Mutational analysis of a minibinder against anthranilate synthase

The target is a bacterial anthranilate synthase, an enzyme of tryptophan biosynthesis, and the sequence may represent just one domain of it.

Target sequence: MILLIDNYDSFTYNLAHALEALGAEVMVVRNDRIDADRAVAVGPTHLVISPGPGRPSEAGCTLDVVRRLAGRVPTLGVCLGHQAIVEAFGGDIGQARALVHGKASRIDHDGRGVFHGLPRPLEGGRYHSLAAVRVPEPLQVCATSEDGEVMAVRHRDLPVHGVQFHPESVLTPRGAQLVANFLGGRR

Starting binder, 64 residues: MITREEVIELLEKLSRGSENHGEILNSILKEAESLSIDEARERVKNFIKEVQLFLNYIESKLER

This is the structural model for those sequences.
């Protein structure tokens, strides 16, 4: 059972749909309806953190849940969730280089982990004004956009992945494969 | 079989989705004067597709 933290965003349900289409059982819980102790007690096999508005520090239980569960189970953060992973591991979130809201970017990546078997570059839908401005030592940048924005991070040792773009979006044609790579445990 | 509580949850999801979709439309509108006609058409097409994907998800939950 996958625990999906809903940060009050409609893309949460596109993400839930993508996971369910791959045969996963998904428990969707709003970021103010659960805390980290309860999230641990649920005993999920995977953690997924949804998109959402604002900064990670404003997203209810999200940072606490990431700090407690990320790396104990395979973890994927999307958009705000990616930013929460960056912040939880000691990085900084700030203004993106450009406001991209409802457009695809060409995303170069390293072909590893969630990017296994995906084309380079990948088309990825973007809906964000904030981005990682400093990626901390435990994480490595594994994808960038043409305008130089950090588009994905991966933990060097733990199964923790963040993507700034939206694999669940219609603007990301190969997004289902990215989600499948996450569920399959590709490193 | 869907329950009354599940229907109420789907209505809440629809309400939240309308707000998020409104934010995307406002972003498109703010850029509207700087977009070419082709760019504007593509942004509208993609927005419609995102809404269709969301509504299809909600509909699938009603039929279960």
């Amino acid at each position: 059972m996958i625990l999906l933290i809903d940060n009050y965003d409609s893309f949460t349900y596109n993400l839930a749909h993508a996971l369910e289409a791959l045969g996963a059982e998904v428990m969707v819980v709003r970021n103010d309806r659960i805390d980290a102790d309860r999230a641990v007690a649920v005993g999920p096999t995977h953690l997924v953190i949804s998109p959402g508005p604002g900064r990670p520090s404003e997203a209810g239980c999200t940072l606490d849940v990431v700090r407690r569960l990320a790396g104990r189970v395979p973890t994927l953060g999307v958009c705000l969730g990616h930013q929460a992973i960056v912040e939880a591991f000691g990085g900084d979130i700030g203004q993106a280089r450009a406001l991209v809201h409802g457009k695809a970017s060409r995303i170069d990546h390293d072909g590893r982990g969630v990017f296994h078997g995906l084309p380079r570059p990948l088309e990825g839908g973007r809906y964000h004004s904030l981005a990682a401005v400093r990626v901390p030592e435990p994480l490595q940048v594994c994808a960038t956009s043409e305008d130089g924005e950090v588009m994905a991070v991966r933990h060097r040792d733990l199964p923790v992945h963040g993507v700034q773009f939206h694999p669940e979006s219609v603007l990301t044609p190969r997004g289902a494969q990215l989600v499948a790579n996450f569920l399959g445990g590709r490193r | 079989m869907i329950t009354r509580e599940e229907v109420i949850e789907l209505l809440e999801k629809l309400s939240r989705g309308s707000e998020n979709h409104g934010e995307i439309l406002n972003s498109i509108l703010k850029e509207a004067e700087s977009l070419s006609i082709d760019e504007a058409r593509e942004r509208v097409k993609n927005f419609i597709k995102e809404v269709q994907l969301f509504l299809n998800y909600i509909e699938s939950k009603l039929e279960r």

The site on the target includes a helical stretch running from S10 to E20, preceded by D6, Y8 and D9. It also takes in R30 and R33, the strand residues H101 to K103 and Y127, and a loop from E168 to L171. All structures and outcomes here are computed predictions, plausible but untested by experiment. Each mutant is made from, and compared with, the best design so far, called the parent.

The first mutant carries K13H in binder helix 1 and L53I in helix 2. The starting design has no reliable placement on the target, so the old residues have no assignable contacts. The mutant outperforms it in silico and becomes the parent. Binder H13 hydrogen bonds to target Y13 and rests against Y13 and R30, while binder I53 lies against target N14 and H17. Either mutation, or both, may help seat the helices.

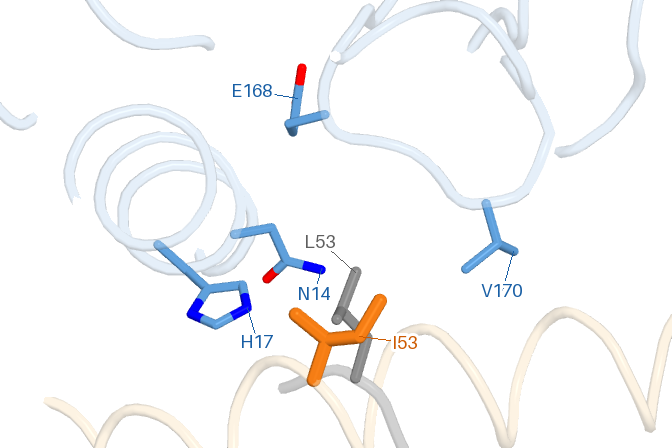
L53I near target N14, H17, E168 and V170, with the old side chain gray, the new one orange and target residues blue. Each close-up shows one of several predicted models, with close polar atoms joined by dashes; a bond that most other predictions lack is treated as absent in the text.

E9M, S27T and E50G alter, respectively, a salt bridge to target R33, a contact with target H101, and a hydrogen bond network with target N14, Y127, S169 and the V170 backbone. In silico, this mutant underperforms by a wide margin and has no dependable pose. Glycine cannot supply the side-chain bonds of E50 and tends to destabilize helices, making it a likely but unproven cause.

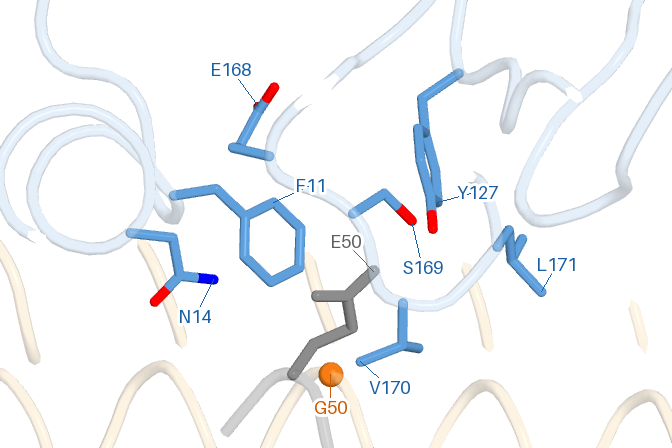
E50G among target F11, N14, Y127, S169 and V170.

H21W replaces a histidine hydrogen bonded to target S10, and the accompanying E50N shortens and neutralizes the side chain that reaches target Y127 and S169. The pair underperforms the parent, and its placement is uncertain. Tryptophan may be too bulky beside S10, although the two effects cannot be separated here.

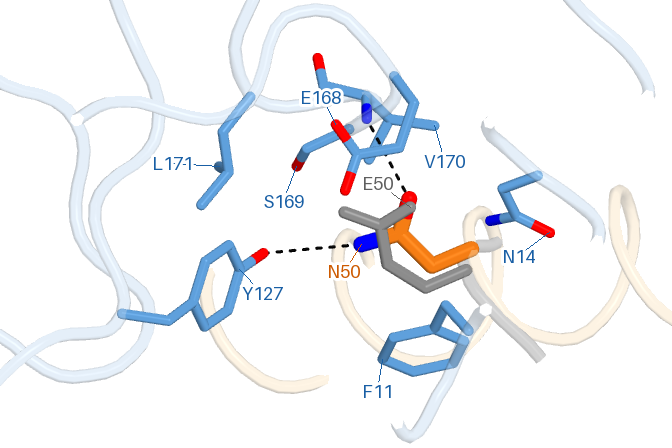
E50N beside target Y127 and the E168 to L171 loop.

Binder R16 lies against target Y8, and binder E31 forms a salt bridge with target K103. Combining R16V with E31W gives a mutant that underperforms, with no well-defined binding mode. Valine may fall short of Y8, and tryptophan cannot keep the charge pair.

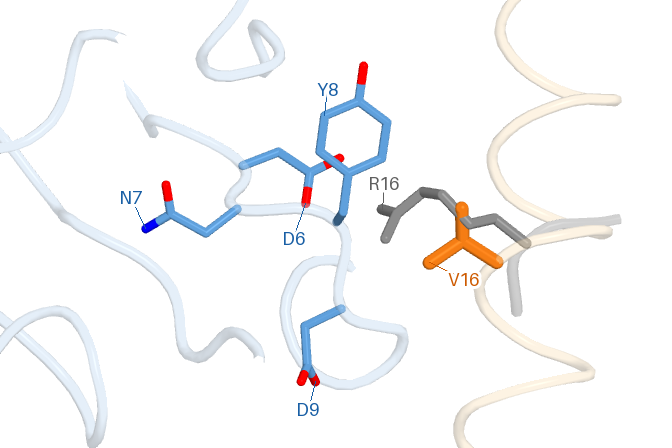
R16V near target D6, N7, Y8 and D9.

N20H and N46Y replace two binder asparagines, the first hydrogen bonded to the backbone of target S10 and the second in contact with target V170 and L171. This mutant underperforms in silico and cannot be positioned reliably. One or both sites may lack room for a ring.

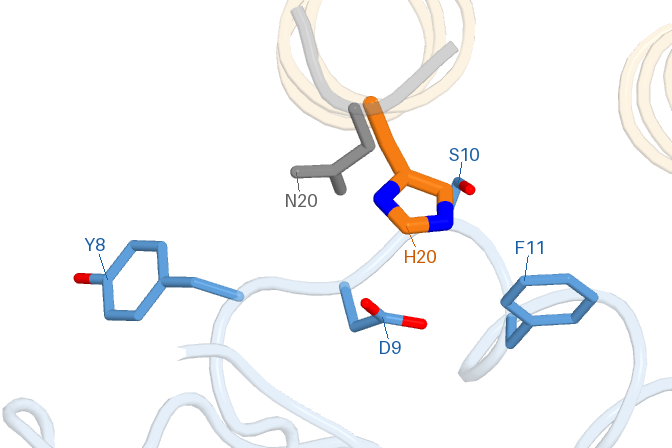
N20H beside target Y8, D9, S10 and F11.

R43E is paired with I53Y. Binder R43 hydrogen bonds to the backbone of target H101 and G102, close to the like-charged K103, while binder I53 touches target N14 and H17. The result underperforms the parent and yields no trustworthy complex. Glutamate might complement K103, but it cannot donate hydrogen bonds as arginine does, and the larger tyrosine may also fit poorly.

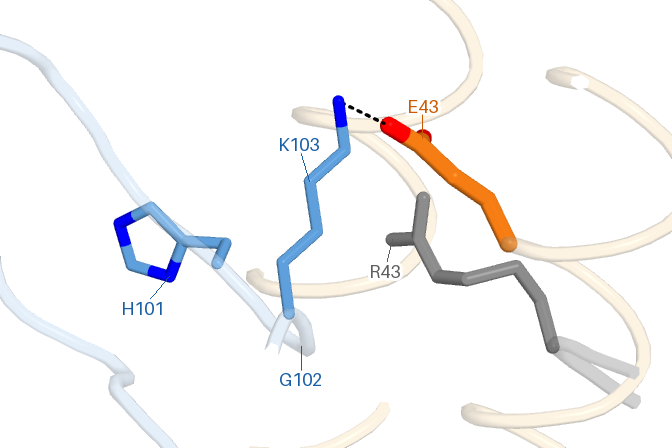
R43E next to target H101, G102 and K103.

H13N changes the residue lying on target Y13 and R30, and comes with E50N in the network around target S169. The mutant performs on a par with the parent, which is retained. Binder N13 hydrogen bonds to both Y13 and R30 of the target. Binder N50 keeps the glutamate's contacts except the side-chain bond to target N14, suggesting that a charge is not essential here. Tryptophan thus becomes the likelier problem in the earlier H21W and E50N mutant.

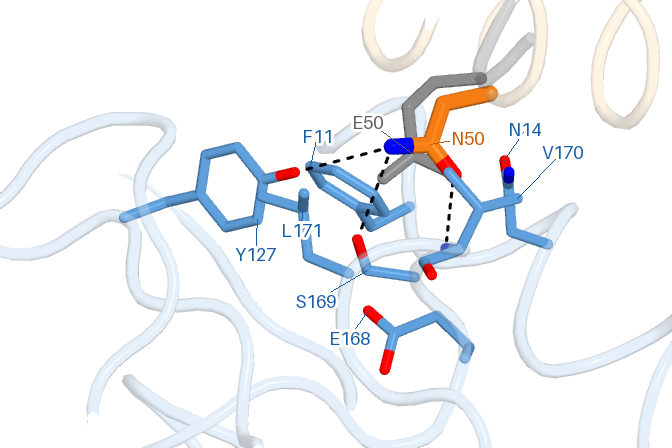
E50N with target F11, N14, Y127 and S169.

E9R, F54V and K61R affect a salt bridge to target R33, packing against target S10 and Y13, and a salt bridge to target E20, in that order. Together they underperform in silico, leaving the pose unresolved. Repulsion between the new R9 and target R33 is one plausible reason, and loss of the phenyl ring's bulk is another.

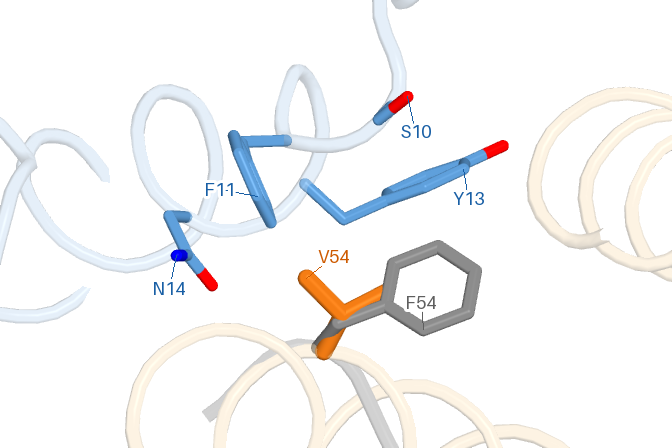
F54V facing target S10, F11, Y13 and N14.

R16L, G17T and N46F change binder residues that respectively contact target Y8, graze S10 and meet V170 and L171. This combination underperforms and finds no convincing placement. No contacts are available to explain it, though it resembles the N46Y mutant in putting an aromatic ring beside the target loop.

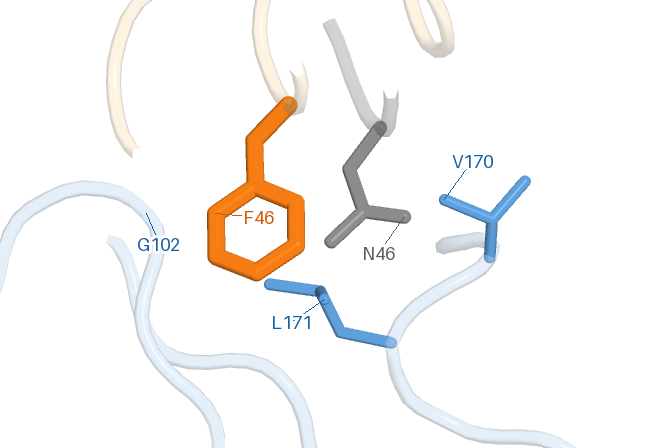
N46F near target G102, V170 and L171.

R16Y and N46A again replace the arginine on target Y8 and the asparagine on target V170 and L171. The mutant outperforms the parent in silico, and both mutations are carried forward. Binder Y16 lies against target Y8 and D9 and hydrogen bonds to D6, while binder A46 still meets target L171. The backbone of binder E9 gains a bond to target R30, although helix 2 loses some contacts with target N14, A16 and H17. Tyrosine probably suits this polar patch by offering both a ring and a hydroxyl, but the alanine may share the credit.

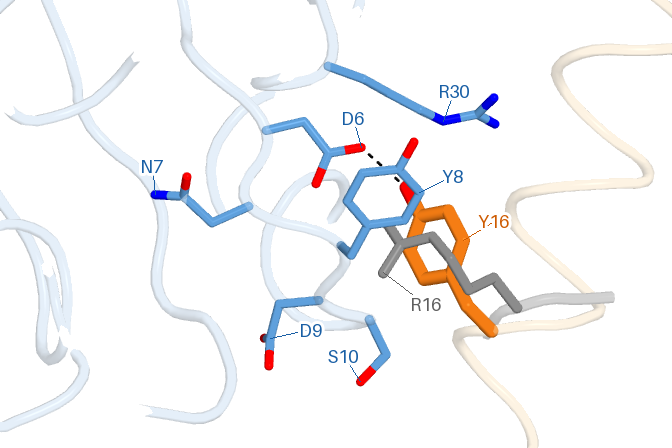
R16Y among target D6, Y8, D9 and R30.

F54M alone replaces a binder phenylalanine that now rests on target S10. It outperforms the parent and is kept. The methionine only brushes target S10, Y13 and N14, so its own contacts do not explain the gain. Elsewhere, binder L10 meets target Y13, binder I53 regains target H17, and the E50 backbone again bonds to target N14. Side-chain hydrogen bonds from binder H13 to target Y13 and from binder E50 to target N14 are lost. The flexible methionine may let the helices settle differently.

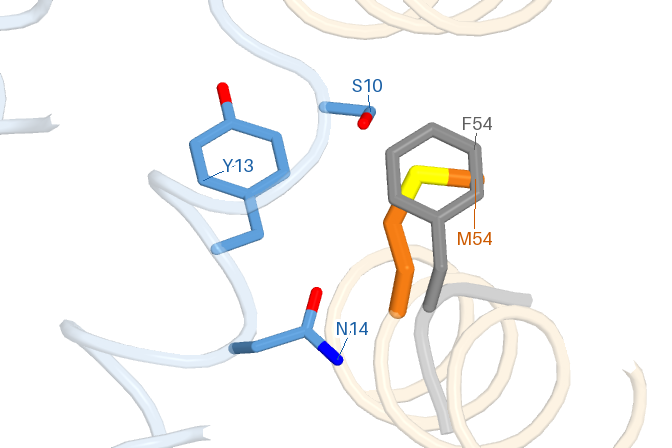
F54M beside target S10, Y13 and N14.

A46L enlarges a residue in light contact with target V170 and L171, and E50R reverses the charge of one bonded to target Y127, S169 and the V170 backbone. The mutant underperforms severely in silico and has no credible pose of its own. Arginine probably cannot fit or accept the hydrogen bonds that glutamate does, and leucine may add crowding.

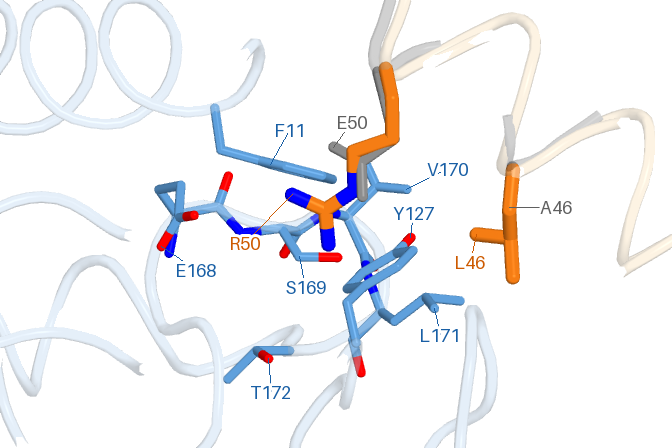
E50R and A46L overlaid on the parent's pose, with target F11, Y127, S169, V170 and L171.

E31D and I58V each shorten a side chain, the first paired with target K103 and the second resting on target Y13. This mutant outperforms the parent and takes its place. Binder D31 now scarcely reaches K103, V58 keeps the Y13 contact, and binder I24 gains a contact with target H101. The salt bridge appears dispensable, but the contacts offer no clear reason for the improvement.

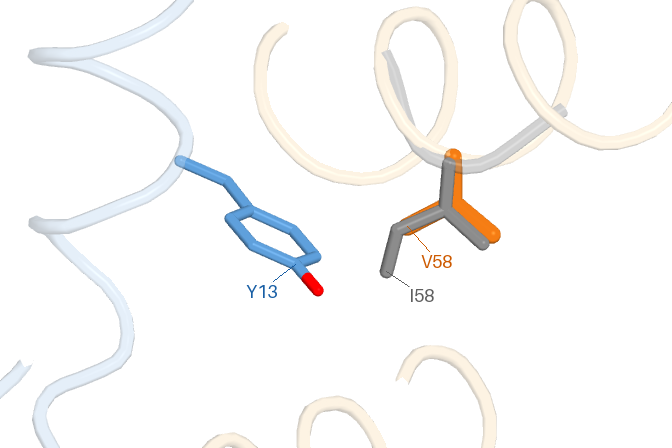
I58V next to target Y13.

H21W and E50N recur in this newer parent, where binder H21 still bonds to target S10 and binder E50 to target Y127, S169 and V170. The pair underperforms, though this time it has a defined pose. N50 preserves the glutamate's contacts, whereas W21 loses the hydrogen bond and only skims target S10 and F11. Neighboring binder N20 loses target D9 and shifts its bond from the S10 backbone to the side chain. Despite some new contacts elsewhere, tryptophan again seems the likelier liability.

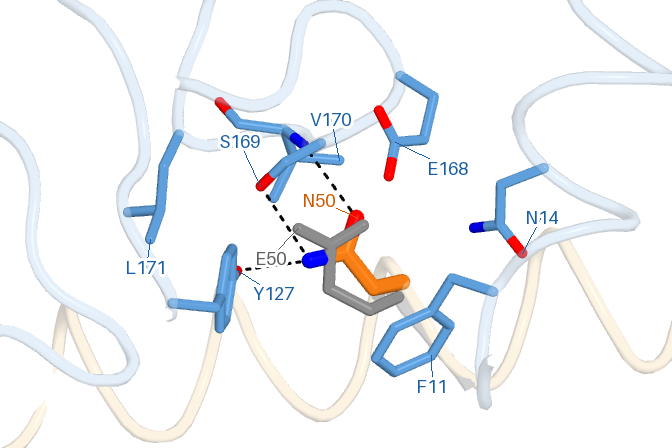
E50N among target F11, Y127, S169 and V170.

H13K, E50D and M54F are introduced together. In the parent, H13 touches target S10 and Y13, E50 holds its network around target S169, and M54 lies on target Y13. The mutant outperforms in silico and is adopted. Binder K13 forms a salt bridge with target D6 and bonds to the D9 backbone while staying against Y13. Binder D50 keeps its bonds to the target loop but loses Y127, binder F54 covers target S10 and Y13, and binder E9 regains its salt bridge with target R33. The new charge pair at D6 may contribute, but no mutation is isolated. Both K13 and F54 restore starting residues, suggesting that a side chain's value depends on its surroundings.

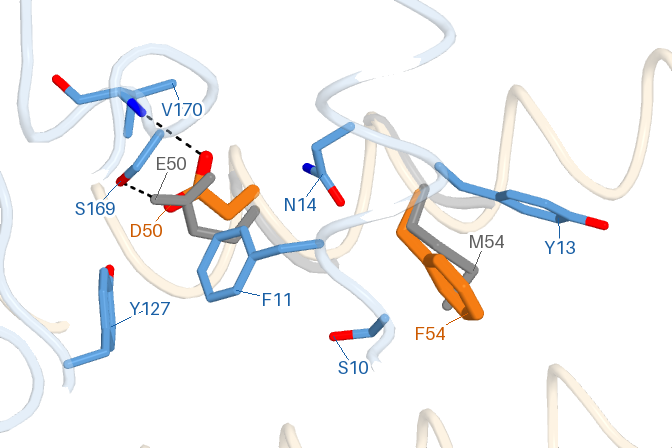
E50D and M54F with target S10, F11, Y13, N14, Y127, S169 and V170.

This mutant is the best overall. It far outperforms the starting design in silico, has a confidently predicted interface, and carries the net mutations R16Y, E31D, N46A, E50D, L53I and I58V.

Final binder: MITREEVIELLEKLSYGSENHGEILNSILKDAESLSIDEARERVKAFIKDVQIFLNYVESKLER

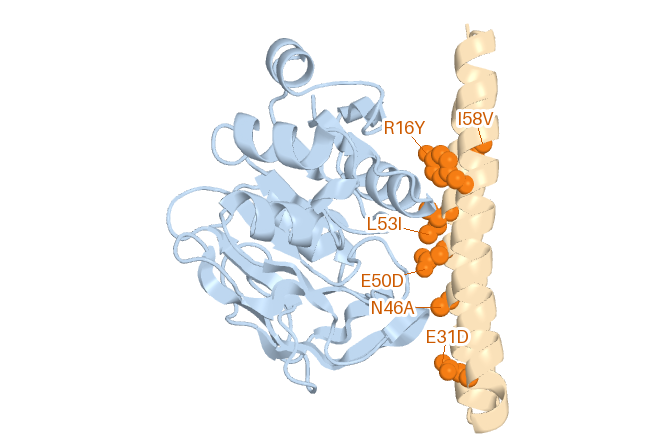
The final complex, with the target pale blue, the binder pale orange and side chains that differ from the start as orange spheres.

On helix 1, the predictions favor polar residues matched to the target: K13 and Y16 toward target D6 and D9, glutamates at 9 and 12 toward target R33 and R30, and modestly sized hydrogen bonding residues at 20 and 21 beside target S10. Nonpolar packing comes from binder L10, F54, Y57 and V58 around target Y13, binder I24 on target F11 and Y127, and binder I53 on target N14 and H17. Methionine also serves at 54. On helix 2, they favor an arginine at 43 for the backbone of target H101 and G102, a small residue at 46, and a hydrogen bond acceptor at 50 for target S169 and V170, where aspartate, glutamate and asparagine are all accommodated.

The predictions disfavor glycine or arginine at binder position 50, bulky residues at 20, 21, 46 and 53, aliphatic residues at 16, and charge reversals at 9 and 43. Each of these appears only alongside other mutations, so the individual warnings remain inferences.